The binder covers a patch of a DUF3509 domain-containing protein from Pseudomonadaceae made up of a strand, the side of a helix and nearby loops. It is a nanobody, numbered sequentially along its chain. All structures and outcomes here are computed, and none has been measured.

Target: MTTPITRNTAMRLASEAFVPYGCKVRSHEADDSFSLTVHDLQGQVVLSIENIQSTQYANPLRLAGVIGQARADLQRQGRNLDPWAMPFIPDPEVLPEAPPVY

Starting binder: QVQLVESGGGLVQPGGSLRLSCAASGSLSSISIMGWYRQAPGEQRESVASMTSGGIANYADSVKGRFTISRDNAKNTVALQMNSLKPEDTAVYYCHADEPGPGEMTYYWGQGTQVTVSS

Modelled complex:
């Protein structure tokens, strides 16, 4: 069993998945979720995922699936994204350093 | 909206120097952090250097003493002076800006500029 990914770690990982597009992540303390929007150079929102909940982000495979689907949706729009992959994490002790608390 | 545009990448020999520059179009708030990340093939993206609008710099251990970040708030630019370059510094270098808010973080990224250090 892997150690659950925290919300702040999931937000940091997701924010790096849509380069070169700008990305806004917003935490929701009431239900332990976060939301994500991706925007182009003109500031137009080109992807929005609301209320990514702990059932989706705490498991690395599920989080990778959420991010991967979002990337695929953007790529179907003809948008070029830099390479990104969820780190392979067979042991949660080797996860990247967690992002700072906000 | 904010757009970040990098310049200054290229091919350089080991021991050489490059200066990266990044200009932000639009306004960043007074709380923005600007800096540089890099990603080599097959590696995770890593923070290289960052600087607050007040001039506080942080560096990755692997670049301390060789790289110097500087920032010009009037021009909305950040630069990275890279000296004593090594082959392991080869990567795509990304300008980034972090804009925190209440319960919120907005991340802006440049398109990246290739730095190649090889004989």
């Amino acid at each position: 069993m892997t150690t659950p990914i925290t919300r702040n770690t999931a937000m940091r990982l997701a924010s790096e998945a849509f380069v070169p597009y700008g990305c806004k992540v917003r935490s929701h303390e009431a239900d332990d979720s976060f939301s994500l929007t991706v925007h182009d150079l003109q500031g137009q929102v080109v992807l929005s995922i609301e209320n990514i909940q702990s059932t989706q982000y705490a498991n690395p495979l599920r989080l990778a699936g959420v991010i991967g689907q979002a990337r695929a949706d953007l790529q179907r729009q003809g948008r070029n994204l830099d390479p990104w992959a969820m780190p392979f994490i067979p042991d949660p002790e080797v996860l990247p350093e967690a992002p700072p608390v906000y | 909206q904010v757009q970040l545009v990098e310049s200054g990448g290229g091919l350089v020999q080991p021991g050489g120097s490059l200066r990266l520059s990044c200009a932000a179009s639009g306004s960043l708030s007074s709380i923005s952090i600007m800096g540089w990340y890099r990603q080599a093939p097959g590696e995770q993206r890593e923070s290289v250097a960052s600087m607050t609008s007040g001039g506080i710099a942080n560096y990755a251990d692997s670049v301390k003493g060789r790289f110097t970040i500087s920032r010009d708030n009037a021009k909305n630019t950040v630069a990275l002076q890279m000296n004593s370059l090594k082959p392991e510094d080869t990567a795509v270098y990304y300008c980034h800006a972090d804009e925190p808010g209440p319960g919120e973080m907005t991340y802006y990224w440049g398109q990246g500029t290739q730095v190649t250090v090889s004989s």

Initially, the binder's CDR3 loop runs along the target strand, with Gly103, Met105 and Tyr107 making backbone hydrogen bonds to the target's Ser27, Val25 and Cys23. Binder framework residues rest on the target's Glu16, Val19 and Pro20. Each variant is compared with the baseline, the best design so far.

## Positions 103 and 104

With leucine in place of Gly103 and glycine in place of Glu104, the variant is predicted to bind more weakly than the baseline. It has no reliable pose. Glu104 lies against the target's Lys24 and Arg26 and forms a salt bridge with Lys24, which glycine cannot do. That is a plausible cost, though leucine may also contribute.

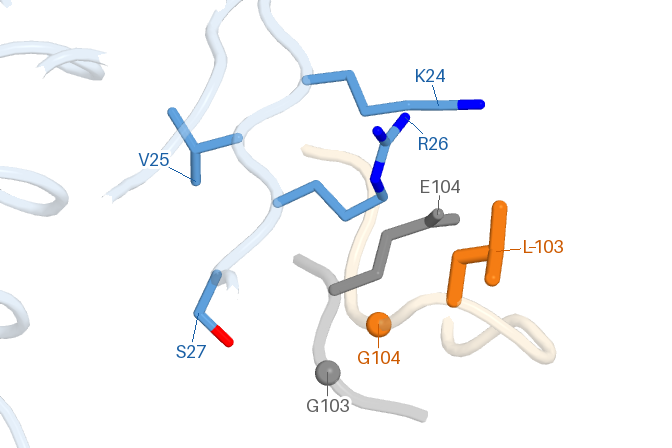
Leucine at 103 and glycine at 104, overlaid on the earlier pose by target Lys24 to Ser27, with old side chains gray, new ones orange and target residues blue. Each close-up shows one of several predicted models, with close polar atoms joined by dashes; some don't hold up in repeat predictions, and the text doesn't count them.

## Position 53

In silico, glycine in place of Ser53 should leave affinity about the same. Neither residue makes steady contact with the target from this CDR2 position, and serine stays.

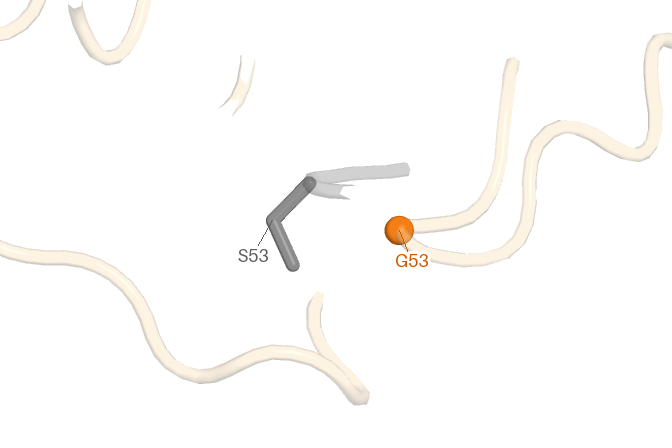
Glycine in place of Ser53, with no target residue near enough to draw.

## Position 107

With proline in place of Tyr107, interaction with the target is expected to be disfavoured. Tyrosine packs against the target's Ser15 and Val25 and pairs its backbone with Cys23. Proline lacks the backbone NH used in strand pairing, which may be why no dependable pose emerges.

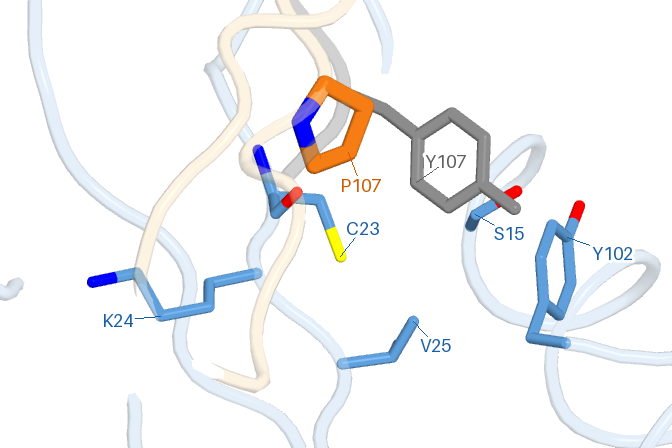
Proline at 107, overlaid on the earlier pose near target Ser15, Cys23 and Val25.

## Position 107 again

Aspartate in place of Tyr107 also seems unfavourable to predicted binding, and its pose is uncertain. It retains the backbone NH, but a short, charged side chain probably suits the space by the target's Ser15 and Val25 poorly. Tyrosine stays.

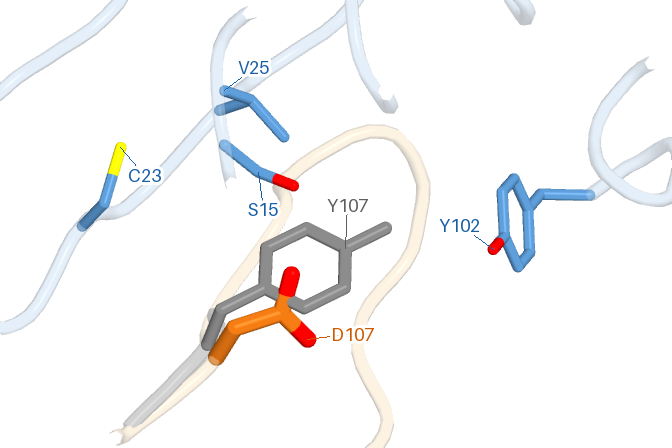
Aspartate at 107, overlaid on the earlier pose near target Ser15, Cys23 and Val25.

## Position 104

Histidine in place of Glu104 gives weaker predicted binding than the baseline. No convincing pose is found. This single substitution removes the negative charge beside the target's Lys24 and Arg26, suggesting that this basic pair prefers an acidic partner.

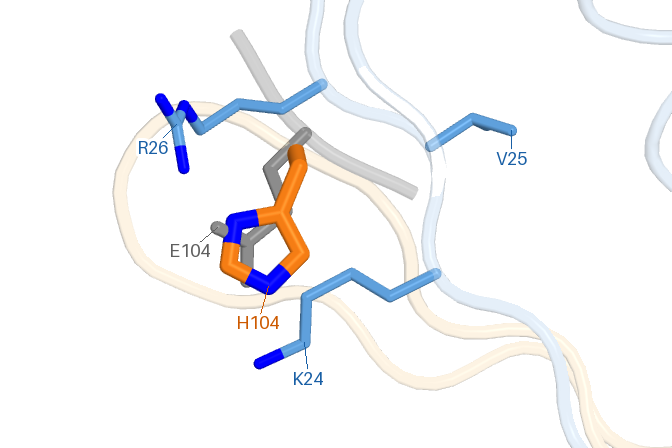
Histidine at 104, overlaid on the earlier pose near target Lys24 and Arg26.

## Position 108

Against the baseline, glutamate in place of Tyr108 is predicted to bind better. Tyrosine only grazes the target's His39, whereas glutamate packs against it and forms a hydrogen bond, a likely source of the gain. The binder's Thr106 also switches from packing against target Lys24 to hydrogen bonding with it, while Gly103 loses a bond to target Ser27. This variant becomes the baseline.

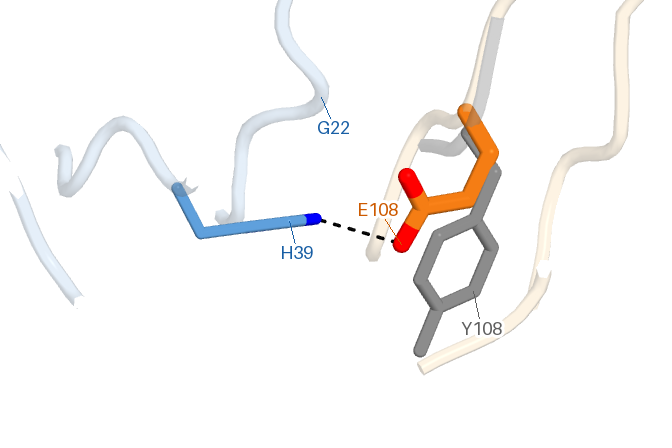
Glutamate in place of Tyr108, with target Gly22 and His39.

## Positions 52 and 106

The variant with aspartate in place of Thr52 and valine in place of Thr106 is predicted to bind far more weakly. Its pose cannot be trusted. Thr52, in CDR2, has no steady target contact, so suspicion falls on valine, which resembles threonine in shape but lacks the hydroxyl that bonds to the target's Lys24. The two effects are not separated.

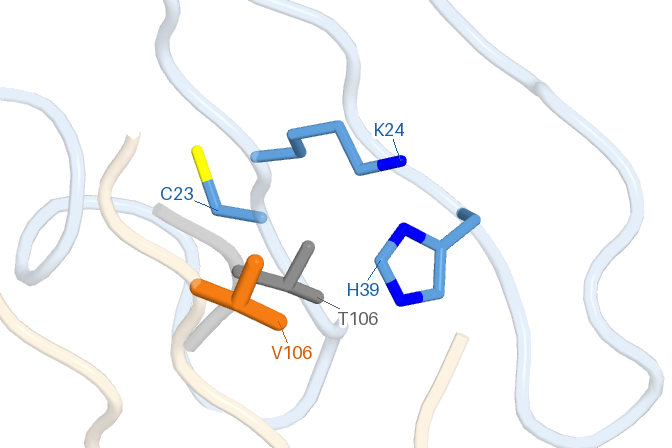
Valine in place of Thr106, with target Cys23, Lys24 and His39.

## Position 100

In silico, leucine in place of Pro100 should lower affinity. This CDR3 proline touches the target's Val101 and Tyr102, while leucine keeps only Val101. The binder's Gly103 regains its bond to target Ser27, but framework contacts with target Leu41, Asp82 and Pro87 disappear. Proline's rigidity may help position the loop, and it is retained.

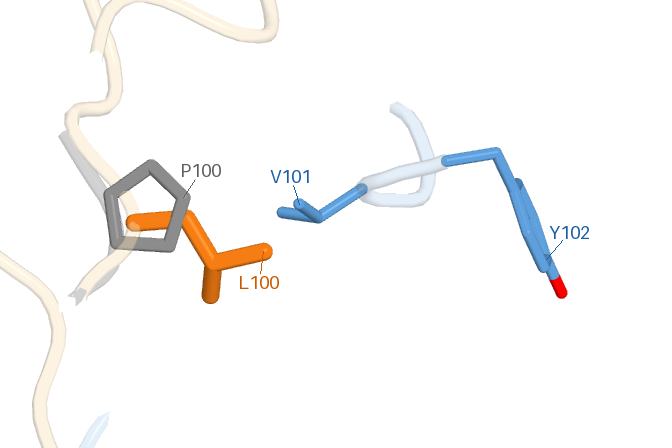
Leucine in place of Pro100, with target Val101 and Tyr102.

## Positions 98 and 103

With glutamate in place of Asp98 and asparagine in place of Gly103, interaction with the target is expected to be favoured. Aspartate scarcely reaches the target's Pro99, while the longer glutamate forms a salt bridge with Arg12 on the target helix. Asn103 keeps the backbone pairing with target Ser27 and adds another hydrogen bond to it. Either could help, despite lost framework contacts with target Glu16, Leu41 and Pro87. Both enter the baseline.

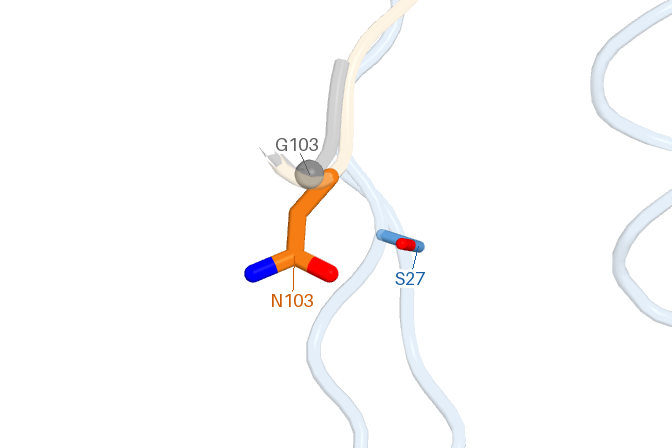
Asparagine in place of Gly103, with target Ser27.

## Positions 103 and 107

Glutamate in place of Asn103 together with phenylalanine in place of Tyr107 seems inconsequential for predicted binding. Glu103 gives up the hydrogen bonds to the target's Ser27. Phe107 keeps tyrosine's contacts with target Ser15 and Cys23 and adds packing on Val25, and the binder's Arg45 regains a bond to the backbone of target Glu16. Gains and losses may cancel, and neither substitution is kept.

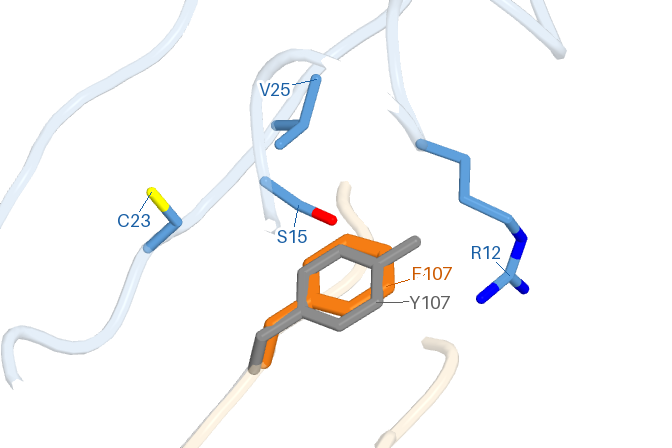
Phenylalanine in place of Tyr107, with target Ser15, Cys23 and Val25.

## Position 105

Leucine in place of Met105 gives far weaker predicted binding than the baseline. Backbone pairing with the target's Val25 survives, though the binder's Thr106 loses its hydrogen bond to target Lys24. Branched leucine may fit these surroundings less easily than flexible methionine, but the contacts do not explain so large a drop.

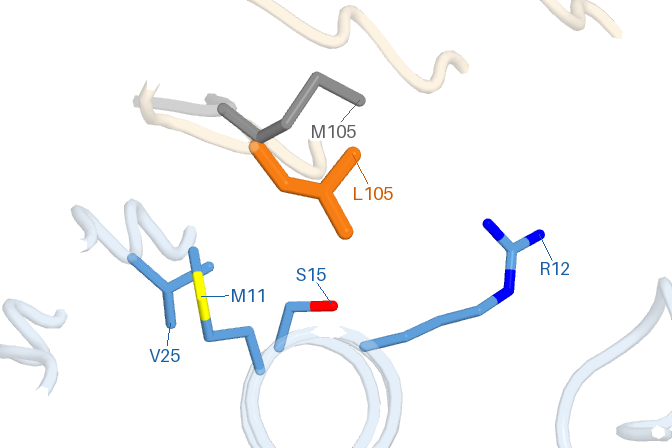
Leucine in place of Met105, with target Met11, Arg12, Ser15 and Val25.

## Position 106

Against the baseline, aspartate in place of Thr106 is predicted to bind far worse. It replaces a hydrogen bond to the target's Lys24 with a salt bridge, and the binder's Gln1 gains a bond to target His39. However, the binder's Glu104 loses the salt bridge it now has with target Arg26. Neighbouring acids may compete for this basic patch, so a new ion pair need not be a net gain.

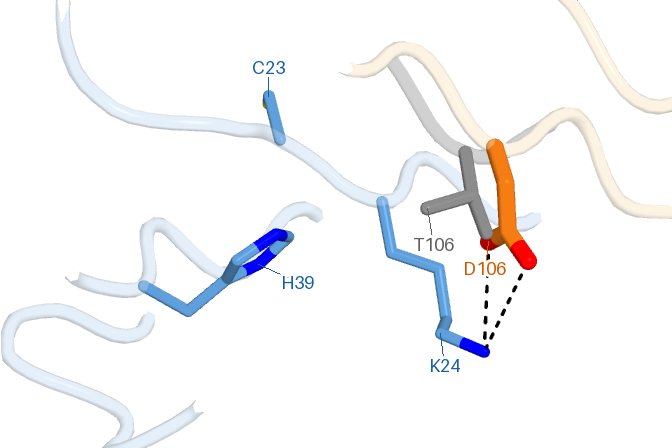
Aspartate in place of Thr106, with target Cys23, Lys24 and His39.

## Positions 106 and 108

With serine in place of Thr106 and tyrosine in place of Glu108, the variant is predicted to bind more weakly. Serine has a hydroxyl but only brushes the target's Cys23 and Lys24. Tyrosine packs on target His39 without hydrogen bonding. It was already the poorer residue at 108, so serine's share of the loss is unclear.

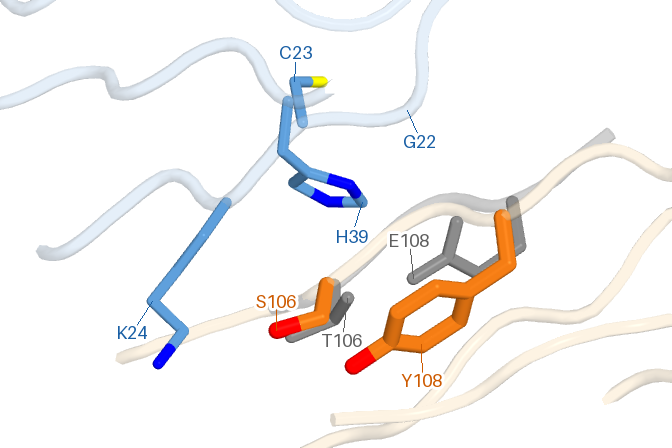
Serine at 106 and tyrosine at 108, with target Lys24 and His39.

## Positions 104 and 108

In silico, arginine in place of Glu104 with glycine in place of Glu108 should lower affinity sharply. No credible pose remains. Arginine puts positive charge where glutamate bridged the target's Lys24 and Arg26, and glycine has no side chain to offer target His39. Both probably hurt, and the glutamates stay.

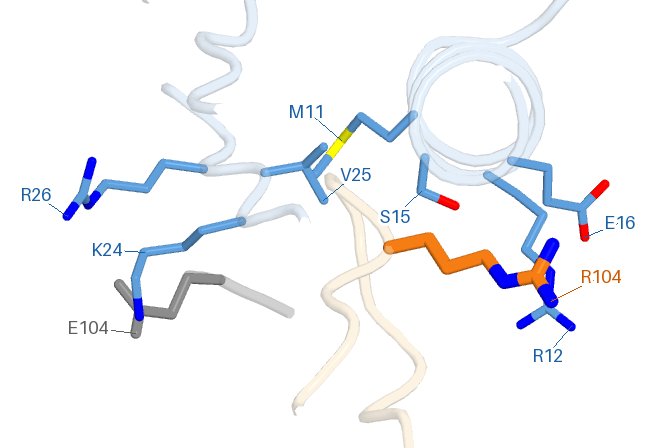
Arginine at 104, overlaid on the earlier pose near target Lys24 and Arg26.

## Positions 105 and 107

With leucine in place of Met105 and glutamine in place of Tyr107, interaction with the target is expected to be favoured. Both keep their backbone pairing. Gln107 adds a hydrogen bond to the target's Ser15, and Leu105 now packs against target Arg12. The gain comes although the binder's Glu104 and Thr106 lose their bonds to target Lys24, and its Glu98 sits near the like-charged target Glu16.

Leucine alone was strongly unfavourable on the same baseline, so its context matters. Perhaps the slimmer glutamine leaves it room against the helix. Glutamine is not tested alone, and the pair is carried forward.

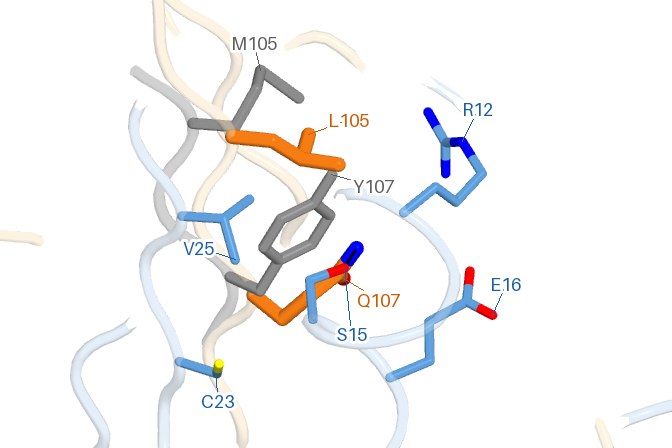
Leucine at 105 and glutamine at 107, with target Arg12, Ser15, Cys23 and Val25.

## Position 108 again

Aspartate in place of Glu108 seems favourable to predicted binding. It keeps the hydrogen bond to the target's His39 while giving up the packing. The shorter acid may make that bond with less loss of flexibility, though the contacts alone show no gain. It joins the baseline.

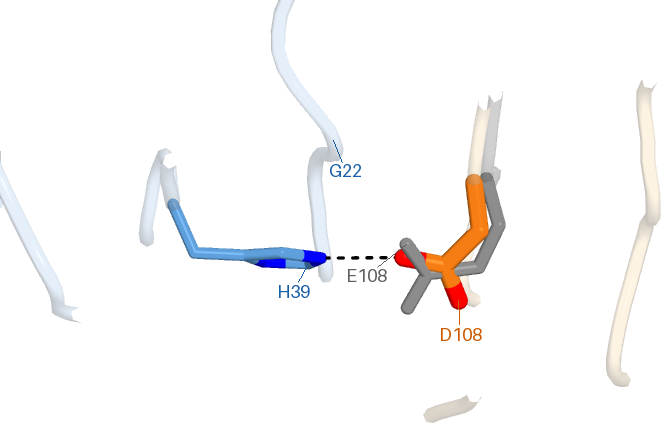
Aspartate in place of Glu108, with target Gly22 and His39.

## Position 108 once more

Glutamine in place of Asp108 gives weaker predicted binding than the baseline. It both hydrogen bonds to the target's His39 and packs against it, so extra contact is not enough. Aspartate's shorter reach, its charge or both probably matter, and it stays.

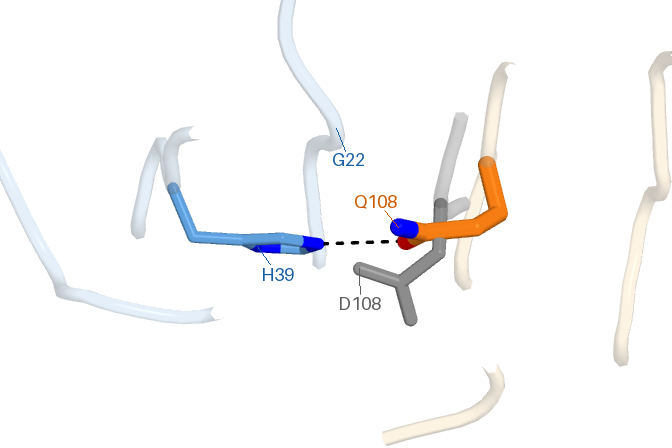
Glutamine in place of Asp108, with target Gly22 and His39.

## What the target wants

The best design carries Glu98, Asn103, Leu105, Gln107 and Asp108. It has a confidently modelled interface and is predicted to bind far better than the starting binder.

Final binder: QVQLVESGGGLVQPGGSLRLSCAASGSLSSISIMGWYRQAPGEQRESVASMTSGGIANYADSVKGRFTISRDNAKNTVALQMNSLKPEDTAVYYCHAEEPGPNELTQDWGQGTQVTVSS

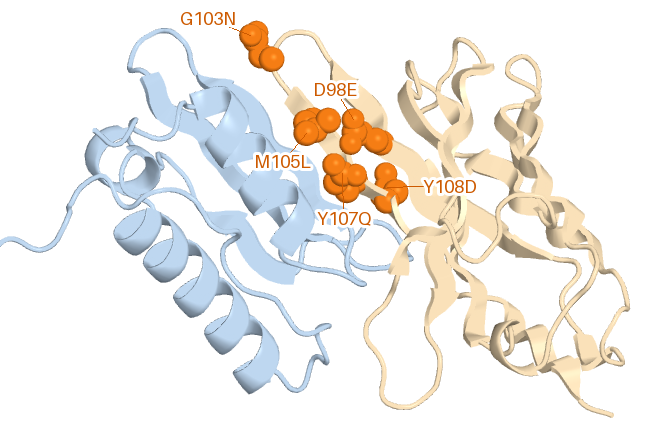
The final complex, with the target pale blue, the binder pale orange and side chains that differ from the start as orange spheres.

The predictions favour a CDR3 whose backbone at 103, 105 and 107 pairs with the target's Ser27, Val25 and Cys23, supported by framework packing on target Val19 and Pro20. They favour glutamate at binder position 104 for target Arg26, and a short acid at 108 for target His39. Glutamate at 98, reaching target Arg12, is favoured jointly with asparagine at 103. Facing the helix, leucine at 105 is favoured in combination with glutamine at 107, whose neutral amide bonds to target Ser15.

Threonine is best left at 106, against target Lys24, and proline at 100. The predictions argue against proline or aspartate at 107, aspartate at 106, removing the acid at 104 or 108, and leucine at 105 while tyrosine remains at 107.